Antibody variants against a Nitrososphaerota sulfurtransferase

The target is a sulfurtransferase from the archaeal group Nitrososphaerota. Its sequence is: MANKVTSKELRDRKYQYMFVDVREADELEKGKIDGAVHMPLGQLIRKARHDELKDLKRKKICTYCSGGYRGNMAADELNNQGFDAVTIEGGYSAWKDGEETKRDNNSIE

The binder is an antibody Fv, whose starting sequence is: VH: QVQLVQSGAEVKKPGASVKVSCKAFGYTFTGHYIHWVRQAPGQGLEWVGWINPKDGDTKYAQKFQGRVTMTRDTSISTAYMELSRLRSDDTAVYYCARTLSLDPMAAWDVWGQGTMVTVSS VL: DIQMTQSPSSVSASVGDRVTIACRASQDIAYLLNWYQQRPGKAPQLLIYAASKLHSGVPSRFSGSGSGTDFTLTINSLQPEDFATYYCQQALQRPLTFGGGTKLEIK

Here is the predicted structure of the unmutated complex.
């Protein structure tokens, strides 16, 4: 069962996660999380089950979609296959709502 | 009570247009996608498209692209489907259905009662 | 497009029987499969989503299983209200597609 993490918590730790967008390609036309890897849900599941994502097993993964439904399914599947995955509570929709306070392009330490 | 209530049956001639309404009750209209699905007499189900009532974004099945327009009016919690250049093989019951959540790929837990559209010369 | 094939197209059964309905996808859809029930003259209703998850209020005599390309809906101890047409639907990608339906008739 995948852990759901709020967009607020994830923005504080953004660089600790590899974001994976599991939406269909044309859904990304209205935006995506910067730096996210695009891997539609069906593709992600097939690759995970066929051991084609071994490089990702050492990474903390955050899957997402529009509202959280597909993102949760993706994270659950990845965790069943031995990955370290979470999903964004409320999906990209919740992430977008939090972008009202736009992140500066600065590196802050 | 959560429900979707559709407009009444329509009889149209080939070449005309039809606009079917789908009014939502008992839930937050902008929190669930609305899909449209049709069923020709004695036949199975065919997906027409969806609308996100929050922002109005739509996607249509390719065979309807250019003939279908889906809209919504959030002030009255109502979704609409308009199908133009009607042909006799557009005769079907048209259903609206909402998703479980604000995700277009979620399953459809509430359906309207259906609107029969008959296209005959 | 993902083709969904249901079998059988119809089945006759008696109250109390166990019935199994099959659904096959033309490509791997993981567990992204929904089942709907349509009683005569009514709109479809959700039974099962994500291949095996029972929708709220659906009797426990309904169950779903499968992953990949092969899925089943099982109805244990049929009741009079279960005589209907059943549709599977893939939720992996657009266009969303349905099986041709399985009509369950009283014997």
């Amino acid at each position: 069962m995948a852990n759901k993490v709020t967009s607020k918590e994830l923005r504080d730790r953004k660089y600790q996660y590899m974001f994976v967008d599991v939406r269909e390609a044309d859904e990304l036309e209205k935006g995506k999380i910067d730096g996210a890897v695009h891997m539609p849900l069906g593709q992600l599941i097939r690759k995970a089950r066929h051991d084609e994502l071994k490089d990702l097993k050492r990474k903390k993964i955050c899957t997402y979609c529009s509202g959280g439904y597909r993102g949760n399914m993706a994270a659950d599947e990845l965790n069943n296959q031995g990955f370290d995955a979470v999903t964004i509570e409320g999906g990209y929709s919740a992430w977008k709502d939090g972008e009202e306070t736009k992140r500066d392009n600065n590196s802050i330490e | 009570q959560v429900q979707l209530v559709q407009s009444g049956a329509e009889v149209k001639k080939p070449g005309a247009s039809v606009k079917v309404s789908c009014k939502a009750f008992g839930y937050t209209f902008t929190g669930h996608y609305i899909h449209w699905v049709r069923q020709a007499p004695g036949q199975g189900l065919e997906w027409v498209g969806w609308i996100n009532p929050k922002d109005g974004d739509t996607k249509y099945a390719q065979k309807f692209q250019g003939r279908v327009t889906m809209t919504r009016d959030t002030s009255i919690s109502t979704a609409y489907m308009e199908l133009s250049r009607l042909r006799s093989d557009d005769t079907a019951v048209y259903y609206c259905a909402r998703t479980l959540s604000l995700d277009p790929m979620a399953a459809w837990d509430v359906w309207g009662q259906g609107t029969m559209v008959t296209v005959s010369s | 497009d993902i083709q969904m094939t249901q079998s059988p197209s119809s089945v006759s059964a008696s109250v109390g029987d166990r019935v199994t309905i099959a659904c096959r996808a033309s490509q791997d859809i993981a567990y992204l499969l929904n089942w709907y029930q349509q009683r005569p003259g009514k709109a479809p209703q959700l039974l099962i989503y994500a291949a095996s998850k029972l929708h709220s209020g659906v009797p426990s005599r309904f169950s779903g299983s499968g992953s990949g390309t092969d899925f089943t809906l099982t109805i244990n101890s049929l009741q009079p209200e279960d005589f209907a047409t059943y549709y599977c639907q893939q939720a992996l990608q657009r266009p969303l597609t349905f099986g041709g339906g399985t009509k369950l008739e009283i014997k």

The site is mostly helical. It includes a nonpolar patch of Leu41, Ile45 and Met73 beside basic Arg46 and Arg49, a loop from Cys65 to Gly68 leading into Tyr69 and Arg70, and a charged stretch containing Glu24, Asp26, Glu27 and Lys30.

Binder residues carry H: for the heavy chain or L: for the light chain and are numbered sequentially along each, while target residues have no prefix. All structures and binding outcomes here are computed rather than measured. Each design is built on, and compared with, the best so far, called the incumbent.

Design 1. Three mutations alter CDR-H3: H:leucine 102 to threonine, H:aspartate 103 to asparagine and H:proline 104 to threonine. H:Asp103 rests against Tyr69 and forms a salt bridge with Arg70, while its two neighbors only brush the target. This binder should bind far less avidly than the incumbent, so the starting design stays. No reliable bound structure emerges. Losing the charge that pairs with Arg70 is a plausible cause, but the three effects cannot be separated.

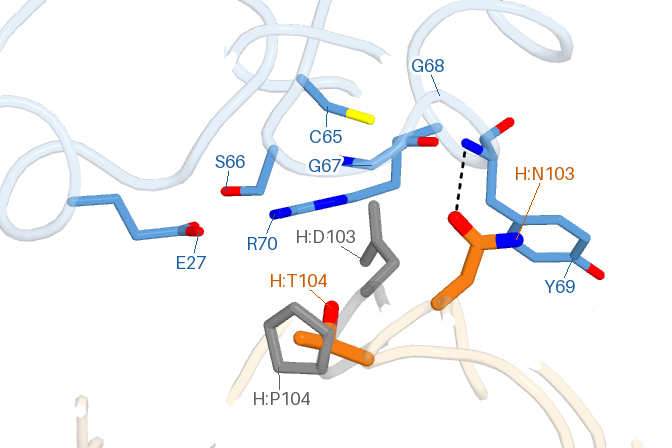
H:aspartate 103 to asparagine and H:proline 104 to threonine near Tyr69 and Arg70, with old side chains gray, new ones orange and target residues blue. In every panel, a dashed line is a polar contact in that particular model; the description keeps to bonds found in a majority of the models.

Design 2. H:leucine 102 to asparagine is paired with L:aspartate 28 to alanine in CDR-L1. The leucine grazes Ser66, Gly67 and Ser93, and the aspartate has no lasting contact. Introduced into this binder, the pair is a predicted setback for binding and is dropped. The modelled placement is too uncertain for contacts to explain why.

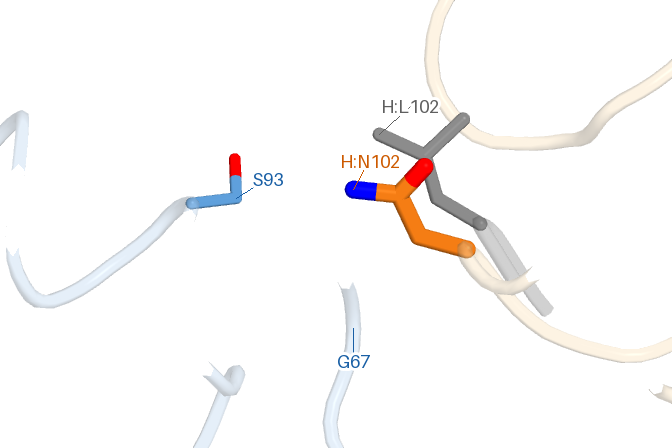
H:leucine 102 to asparagine beside Gly67 and Ser93.

Design 3. The same two weakly engaged positions receive H:leucine 102 to phenylalanine and L:aspartate 28 to leucine. The predicted binding outlook is positive, and this becomes the incumbent. H:Phe102 lies against Ser93 and makes a main-chain hydrogen bond with the backbone of Gly67. L:Leu28 meets Ile45 and Arg49, and the backbone of framework residue L:Ser67 gains a hydrogen bond to Arg49. Both new side chains may bury more surface, though neither can be credited alone.

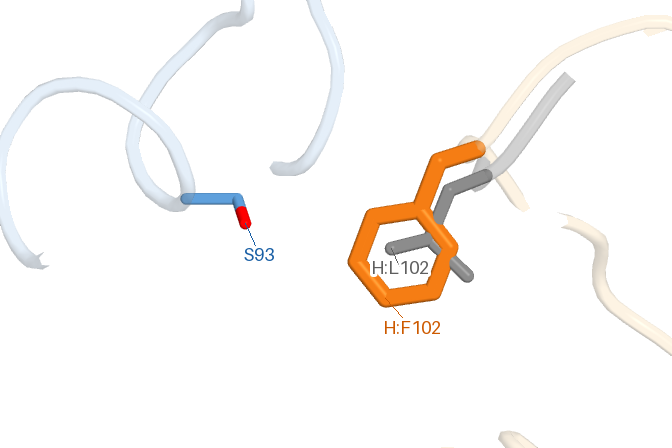
H:leucine 102 to phenylalanine beside Ser93.

Design 4. In CDR-L3, L:leucine 92 to glutamate replaces a side chain that sits against Leu41 and Gly42. Introducing it is expected to lower binding, so the leucine stays. The glutamate forms a salt bridge with Arg46 and a hydrogen bond to the Gly42 backbone. Arg49 gains contact with L:Tyr31 but loses its bond to the L:Ser67 backbone. The new polar contacts probably fail to repay the lost nonpolar packing and the cost of stripping water from a charge.

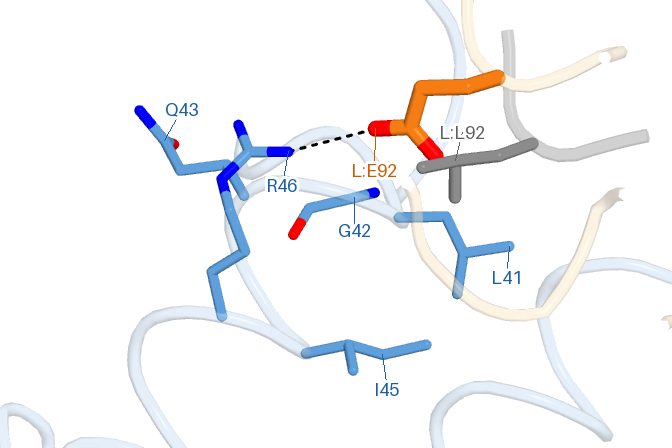
L:leucine 92 to glutamate near Leu41, Gly42 and Arg46.

Design 5. H:lysine 59 to glycine removes a CDR-H2 side chain that leans on Asp26. The computed call is worse, and the incumbent stands. Glycine makes no stable contact. The loss of packing and of a positive charge near an acidic stretch is the likely cost.

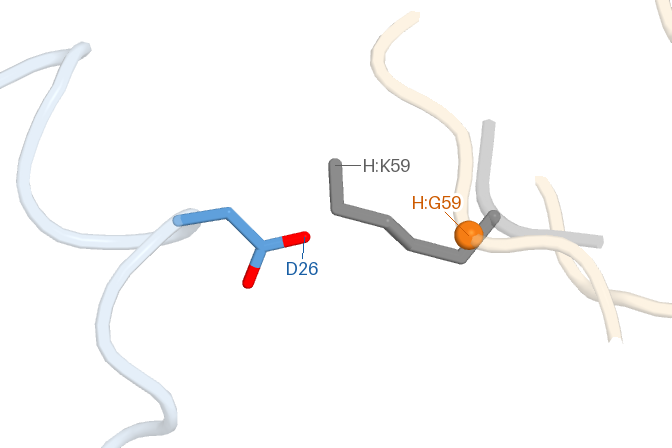
H:lysine 59 to glycine beside Asp26.

Design 6. H:alanine 107 to proline changes a CDR-H3 residue that just reaches Tyr69. The binder with proline is predicted to bind more avidly than the incumbent, and the mutation is carried forward. The proline ring now presses against Tyr69. It offers the aromatic side chain more nonpolar surface and may also steady the loop.

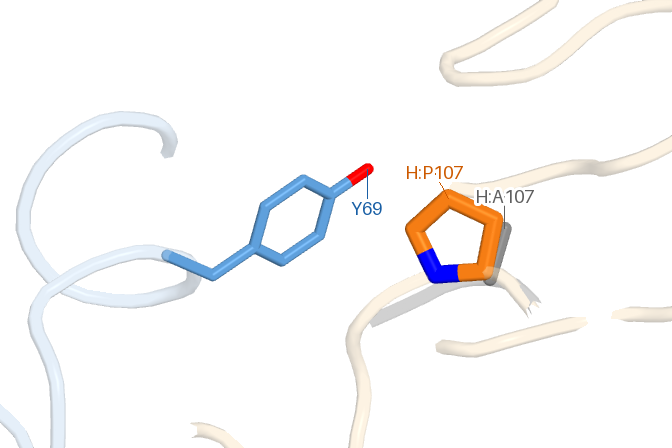
H:alanine 107 to proline beside Tyr69.

Design 7. This design combines H:histidine 32 to arginine, L:leucine 92 to tryptophan and L:glutamine 93 to asparagine. The histidine, in CDR-H1, has no regular partner; the leucine contacts Leu41 and Gly42, and the glutamine skims Glu24. Together they are a large predicted setback and are discarded. H:Arg32 finds no partner, and L:Asn93 still only skims Glu24. L:Trp92 keeps Gly42 but loses Leu41, and the L:Ser67 backbone bond disappears, although CDR-H3 gains contact with Arg70. A poor fit of the bulky tryptophan is possible, but it is not tested alone.

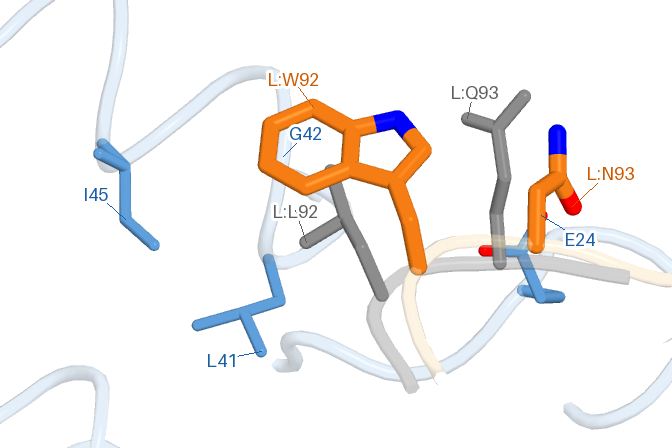
L:leucine 92 to tryptophan and L:glutamine 93 to asparagine near Glu24, Leu41 and Gly42.

Design 8. L:leucine 92 to glutamate, at the contact with Leu41 and Gly42, is now made with H:Pro107 present. The modelled outlook for binding is negative, and the incumbent remains. The Arg46 salt bridge forms again, while the leucine's packing and the L:Ser67 backbone bond are lost. In these surroundings the ion pair seems an inadequate replacement.

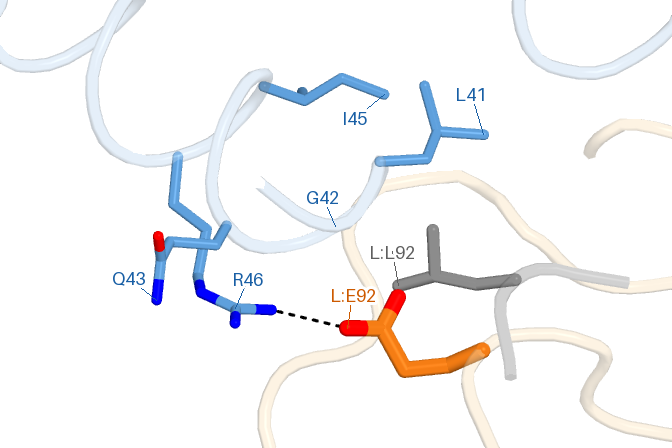
L:leucine 92 to glutamate with Leu41, Gly42, Ile45 and Arg46.

Design 9. H:glycine 31 to arginine adds a long, charged side chain at a CDR-H1 position with no consistent target contact. Introducing it is expected to leave binding about the same, and it is not kept. The arginine also fails to engage the target, which probably explains the lack of effect.

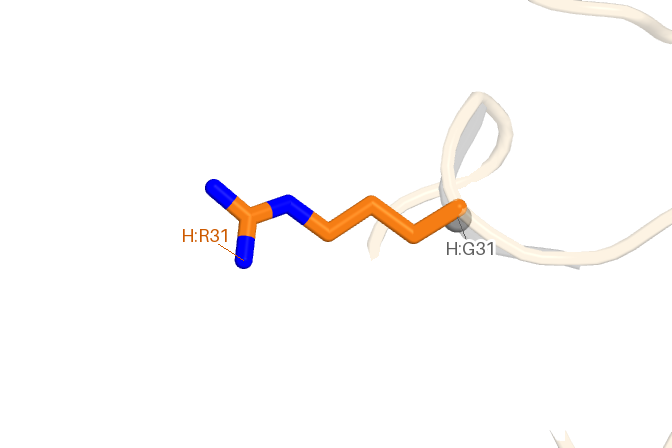
H:glycine 31 to arginine, with no target residue close enough to draw.

Design 10. L:alanine 30 to valine enlarges a CDR-L1 residue that rests on Ile45. The predicted call is worse, so alanine is retained. Valine still touches Ile45 but gains no other partner, and the L:Ser67 backbone lets go of Arg49. The branched side chain may displace its neighbors where a methyl group is enough.

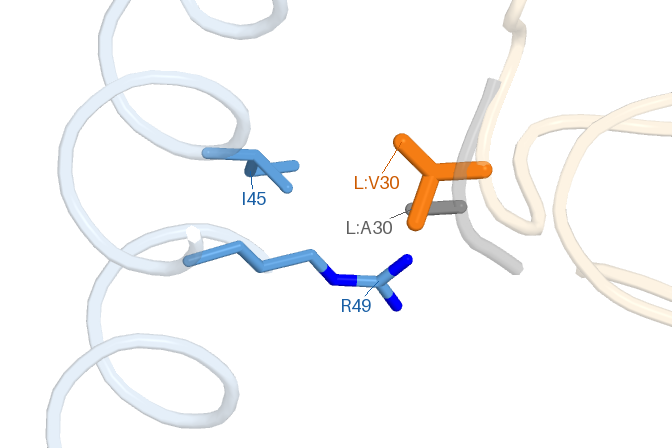
L:alanine 30 to valine near Ile45 and Arg49.

Design 11. H:proline 104 to tryptophan replaces a CDR-H3 residue in faint contact with Glu27 and Arg70. This binder is expected to bind far less avidly than the incumbent and is set aside. Tryptophan lies against Arg70 and H:Lys59 gains a salt bridge with Asp26, so the contacts do not explain the drop. Proline may matter for the shape it imposes on the loop.

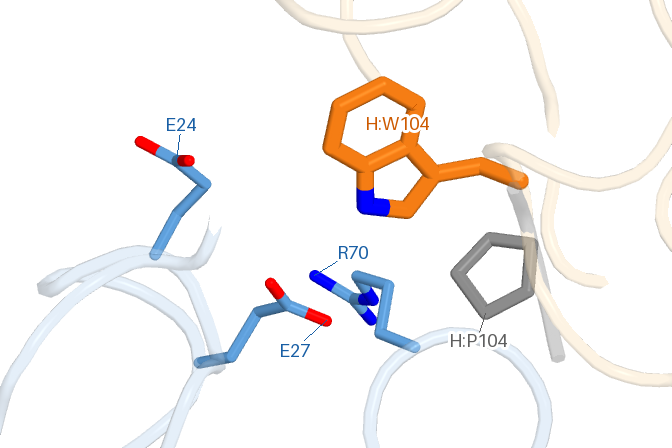
H:proline 104 to tryptophan near Glu24, Glu27 and Arg70.

Design 12. L:alanine 30 to glutamate accompanies L:arginine 94 to tyrosine in CDR-L3. The alanine contacts Ile45, and the arginine forms a salt bridge with Asp26. In this binder the pair is a computed setback and is not adopted. L:Glu30 keeps Ile45 and pairs with Arg46, while L:Tyr94 only grazes Glu24 and Glu27. H:Lys59 takes over the Asp26 bridge, and H:Phe102 and L:Tyr31 gain packing. However, L:Leu92 leaves Leu41 and Gly42 and the L:Ser67 backbone bond breaks, losses that may outweigh the gains.

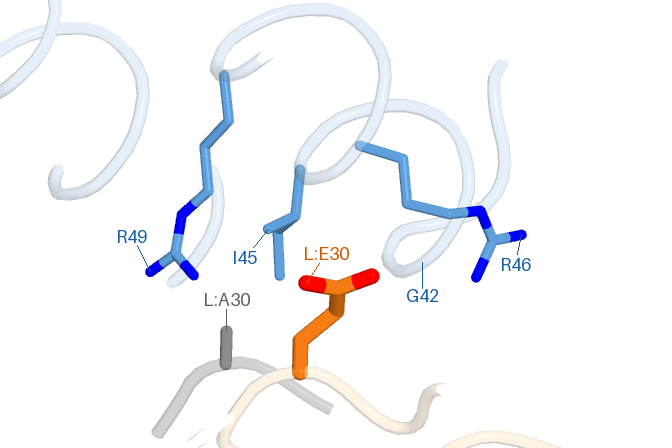
L:alanine 30 to glutamate near Ile45, Arg46 and Arg49.

Design 13. L:arginine 94 to serine puts a short polar side chain in place of the one bridging to Asp26. The predicted binding outlook is positive, making this the incumbent. L:Ser94 hydrogen-bonds to Glu24 through both its backbone and its hydroxyl. H:Lys59 now forms salt bridges with Glu24 and Asp26, and H:Pro104 settles against Arg70. The small serine plausibly lets the acidic stretch approach while the lysine supplies the countercharge.

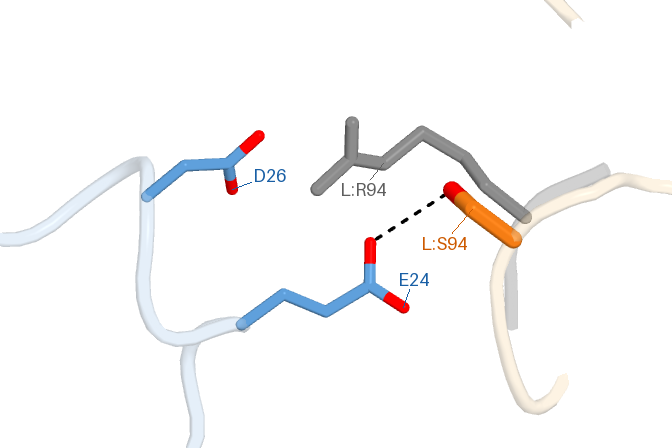
L:arginine 94 to serine beside Glu24 and Asp26.

Design 14. H:alanine 106 to glycine is combined with L:leucine 28 to aspartate. The alanine, in CDR-H3, sits against Tyr69, while the leucine now only brushes Ile45, Arg46 and Arg49. Introducing both is predicted to lower binding, and the incumbent holds. H:Gly106 scarcely reaches Tyr69, L:Asp28 makes only glancing contact with Arg49, and the L:Ser67 backbone bond is lost. Removing the methyl group from beside Tyr69 is a plausible cost, though either mutation could contribute.

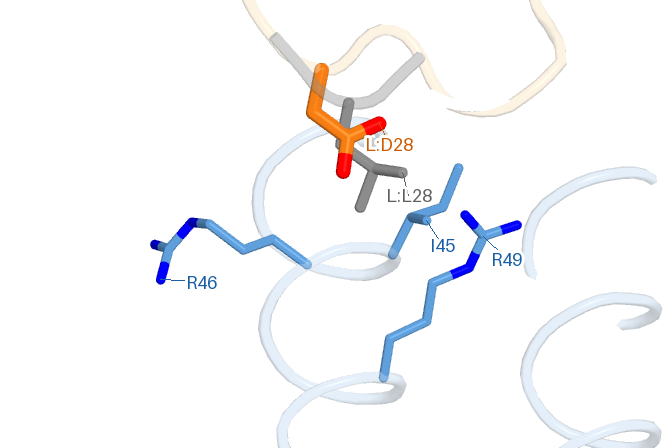
L:leucine 28 to aspartate near Ile45, Arg46 and Arg49.

Design 15. The mutations are H:aspartate 55 to alanine, H:proline 104 to serine and L:serine 94 to glutamine. The aspartate, in CDR-H2, forms a salt bridge with Lys30, the proline contacts Arg70, and L:Ser94 bonds to Glu24. The computed call is far worse, and none is kept. All three interactions fade to light touches, and H:Lys59 loses its bridge to Glu24. Weakening several contacts at once probably accounts for the size of the drop.

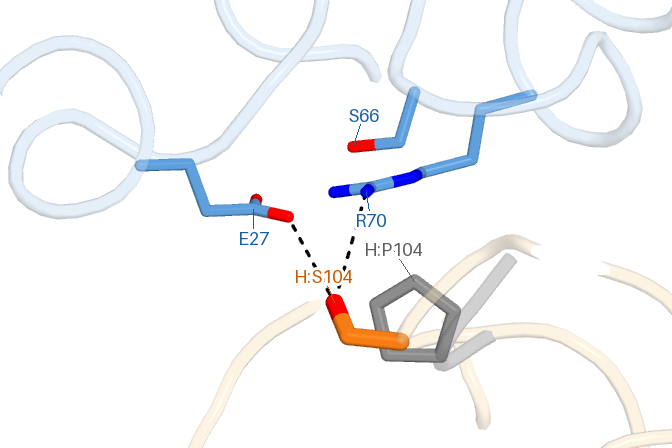
H:proline 104 to serine near Glu27, Ser66 and Arg70.

Design 16. The light chain receives L:leucine 28 to aspartate, L:leucine 92 to glutamate and L:glutamine 93 to arginine. L:Leu28 brushes Ile45, Arg46 and Arg49, L:Leu92 lies against Leu41 and Gly42, and L:Gln93 skims Glu24. This binder is predicted to bind more avidly than the incumbent and replaces it. L:Asp28 rests against Arg46 and hydrogen-bonds to it through its own backbone, while L:Glu92 contacts Gly42 and forms a salt bridge with Arg46. L:Tyr31 trades its bond to the Met73 backbone for packing with Ile45 and Arg49, and L:Ser67 bonds to Arg49 through its side chain in place of its backbone. L:Arg93 sits near the like-charged Arg46, so its contacts suggest no benefit. Since L:Glu92 alone is unfavorable, the gain seems to depend on the combination, perhaps because the two acids gather around Arg46 and balance the new arginine.

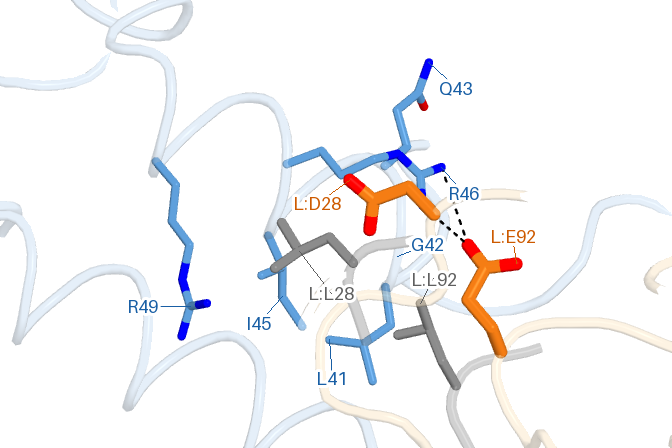
L:leucine 92 to glutamate and L:leucine 28 to aspartate near Gly42, Ile45, Arg46 and Arg49.

Design 16 is the best overall, with a confidently modelled interface and predicted binding far better than the start. It differs from the start by H:Phe102, H:Pro107, L:Glu92, L:Arg93 and L:Ser94, with L:Asp28 back to its starting identity. Its sequence is: VH: QVQLVQSGAEVKKPGASVKVSCKAFGYTFTGHYIHWVRQAPGQGLEWVGWINPKDGDTKYAQKFQGRVTMTRDTSISTAYMELSRLRSDDTAVYYCARTLSFDPMAPWDVWGQGTMVTVSS VL: DIQMTQSPSSVSASVGDRVTIACRASQDIAYLLNWYQQRPGKAPQLLIYAASKLHSGVPSRFSGSGSGTDFTLTINSLQPEDFATYYCQQAERSPLTFGGGTKLEIK

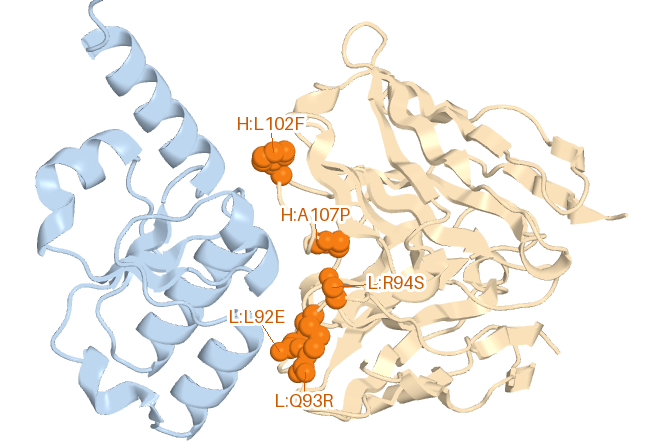
The whole final complex, with the target pale blue, the binder pale orange and side chains that differ from the start as orange spheres.

Against this target, the predictions favor a CDR-H3 fitted closely around Gly67, Tyr69 and Arg70. Aromatic H:Phe102 meets Gly67 and Ser93, acidic H:Asp103 pairs with Arg70, and H:Pro104 and H:Met105 lie against that same arginine. Compact, nonpolar H:Ala106 and H:Pro107 cover Tyr69. CDR-H2 supplies complementary charges, with H:Lys54 for Asp97, H:Asp57 for Lys30 and H:Lys59 for Glu24 and Asp26, supported by the small hydrogen-bonding L:Ser94.

On the light chain, they favor small L:Ala30 and larger hydrophobic L:Tyr31 and L:Leu32 over the nonpolar patch, with L:Ser67 bonding to Arg49. Acidic L:Asp28 and L:Glu92 suit Arg46 when introduced together with L:Arg93; otherwise L:Leu92 is preferred. The predictions argue against replacing H:Pro104, enlarging L:Ala30 or removing the H:Lys59 side chain, and against assuming that a new salt bridge will by itself make up for lost packing.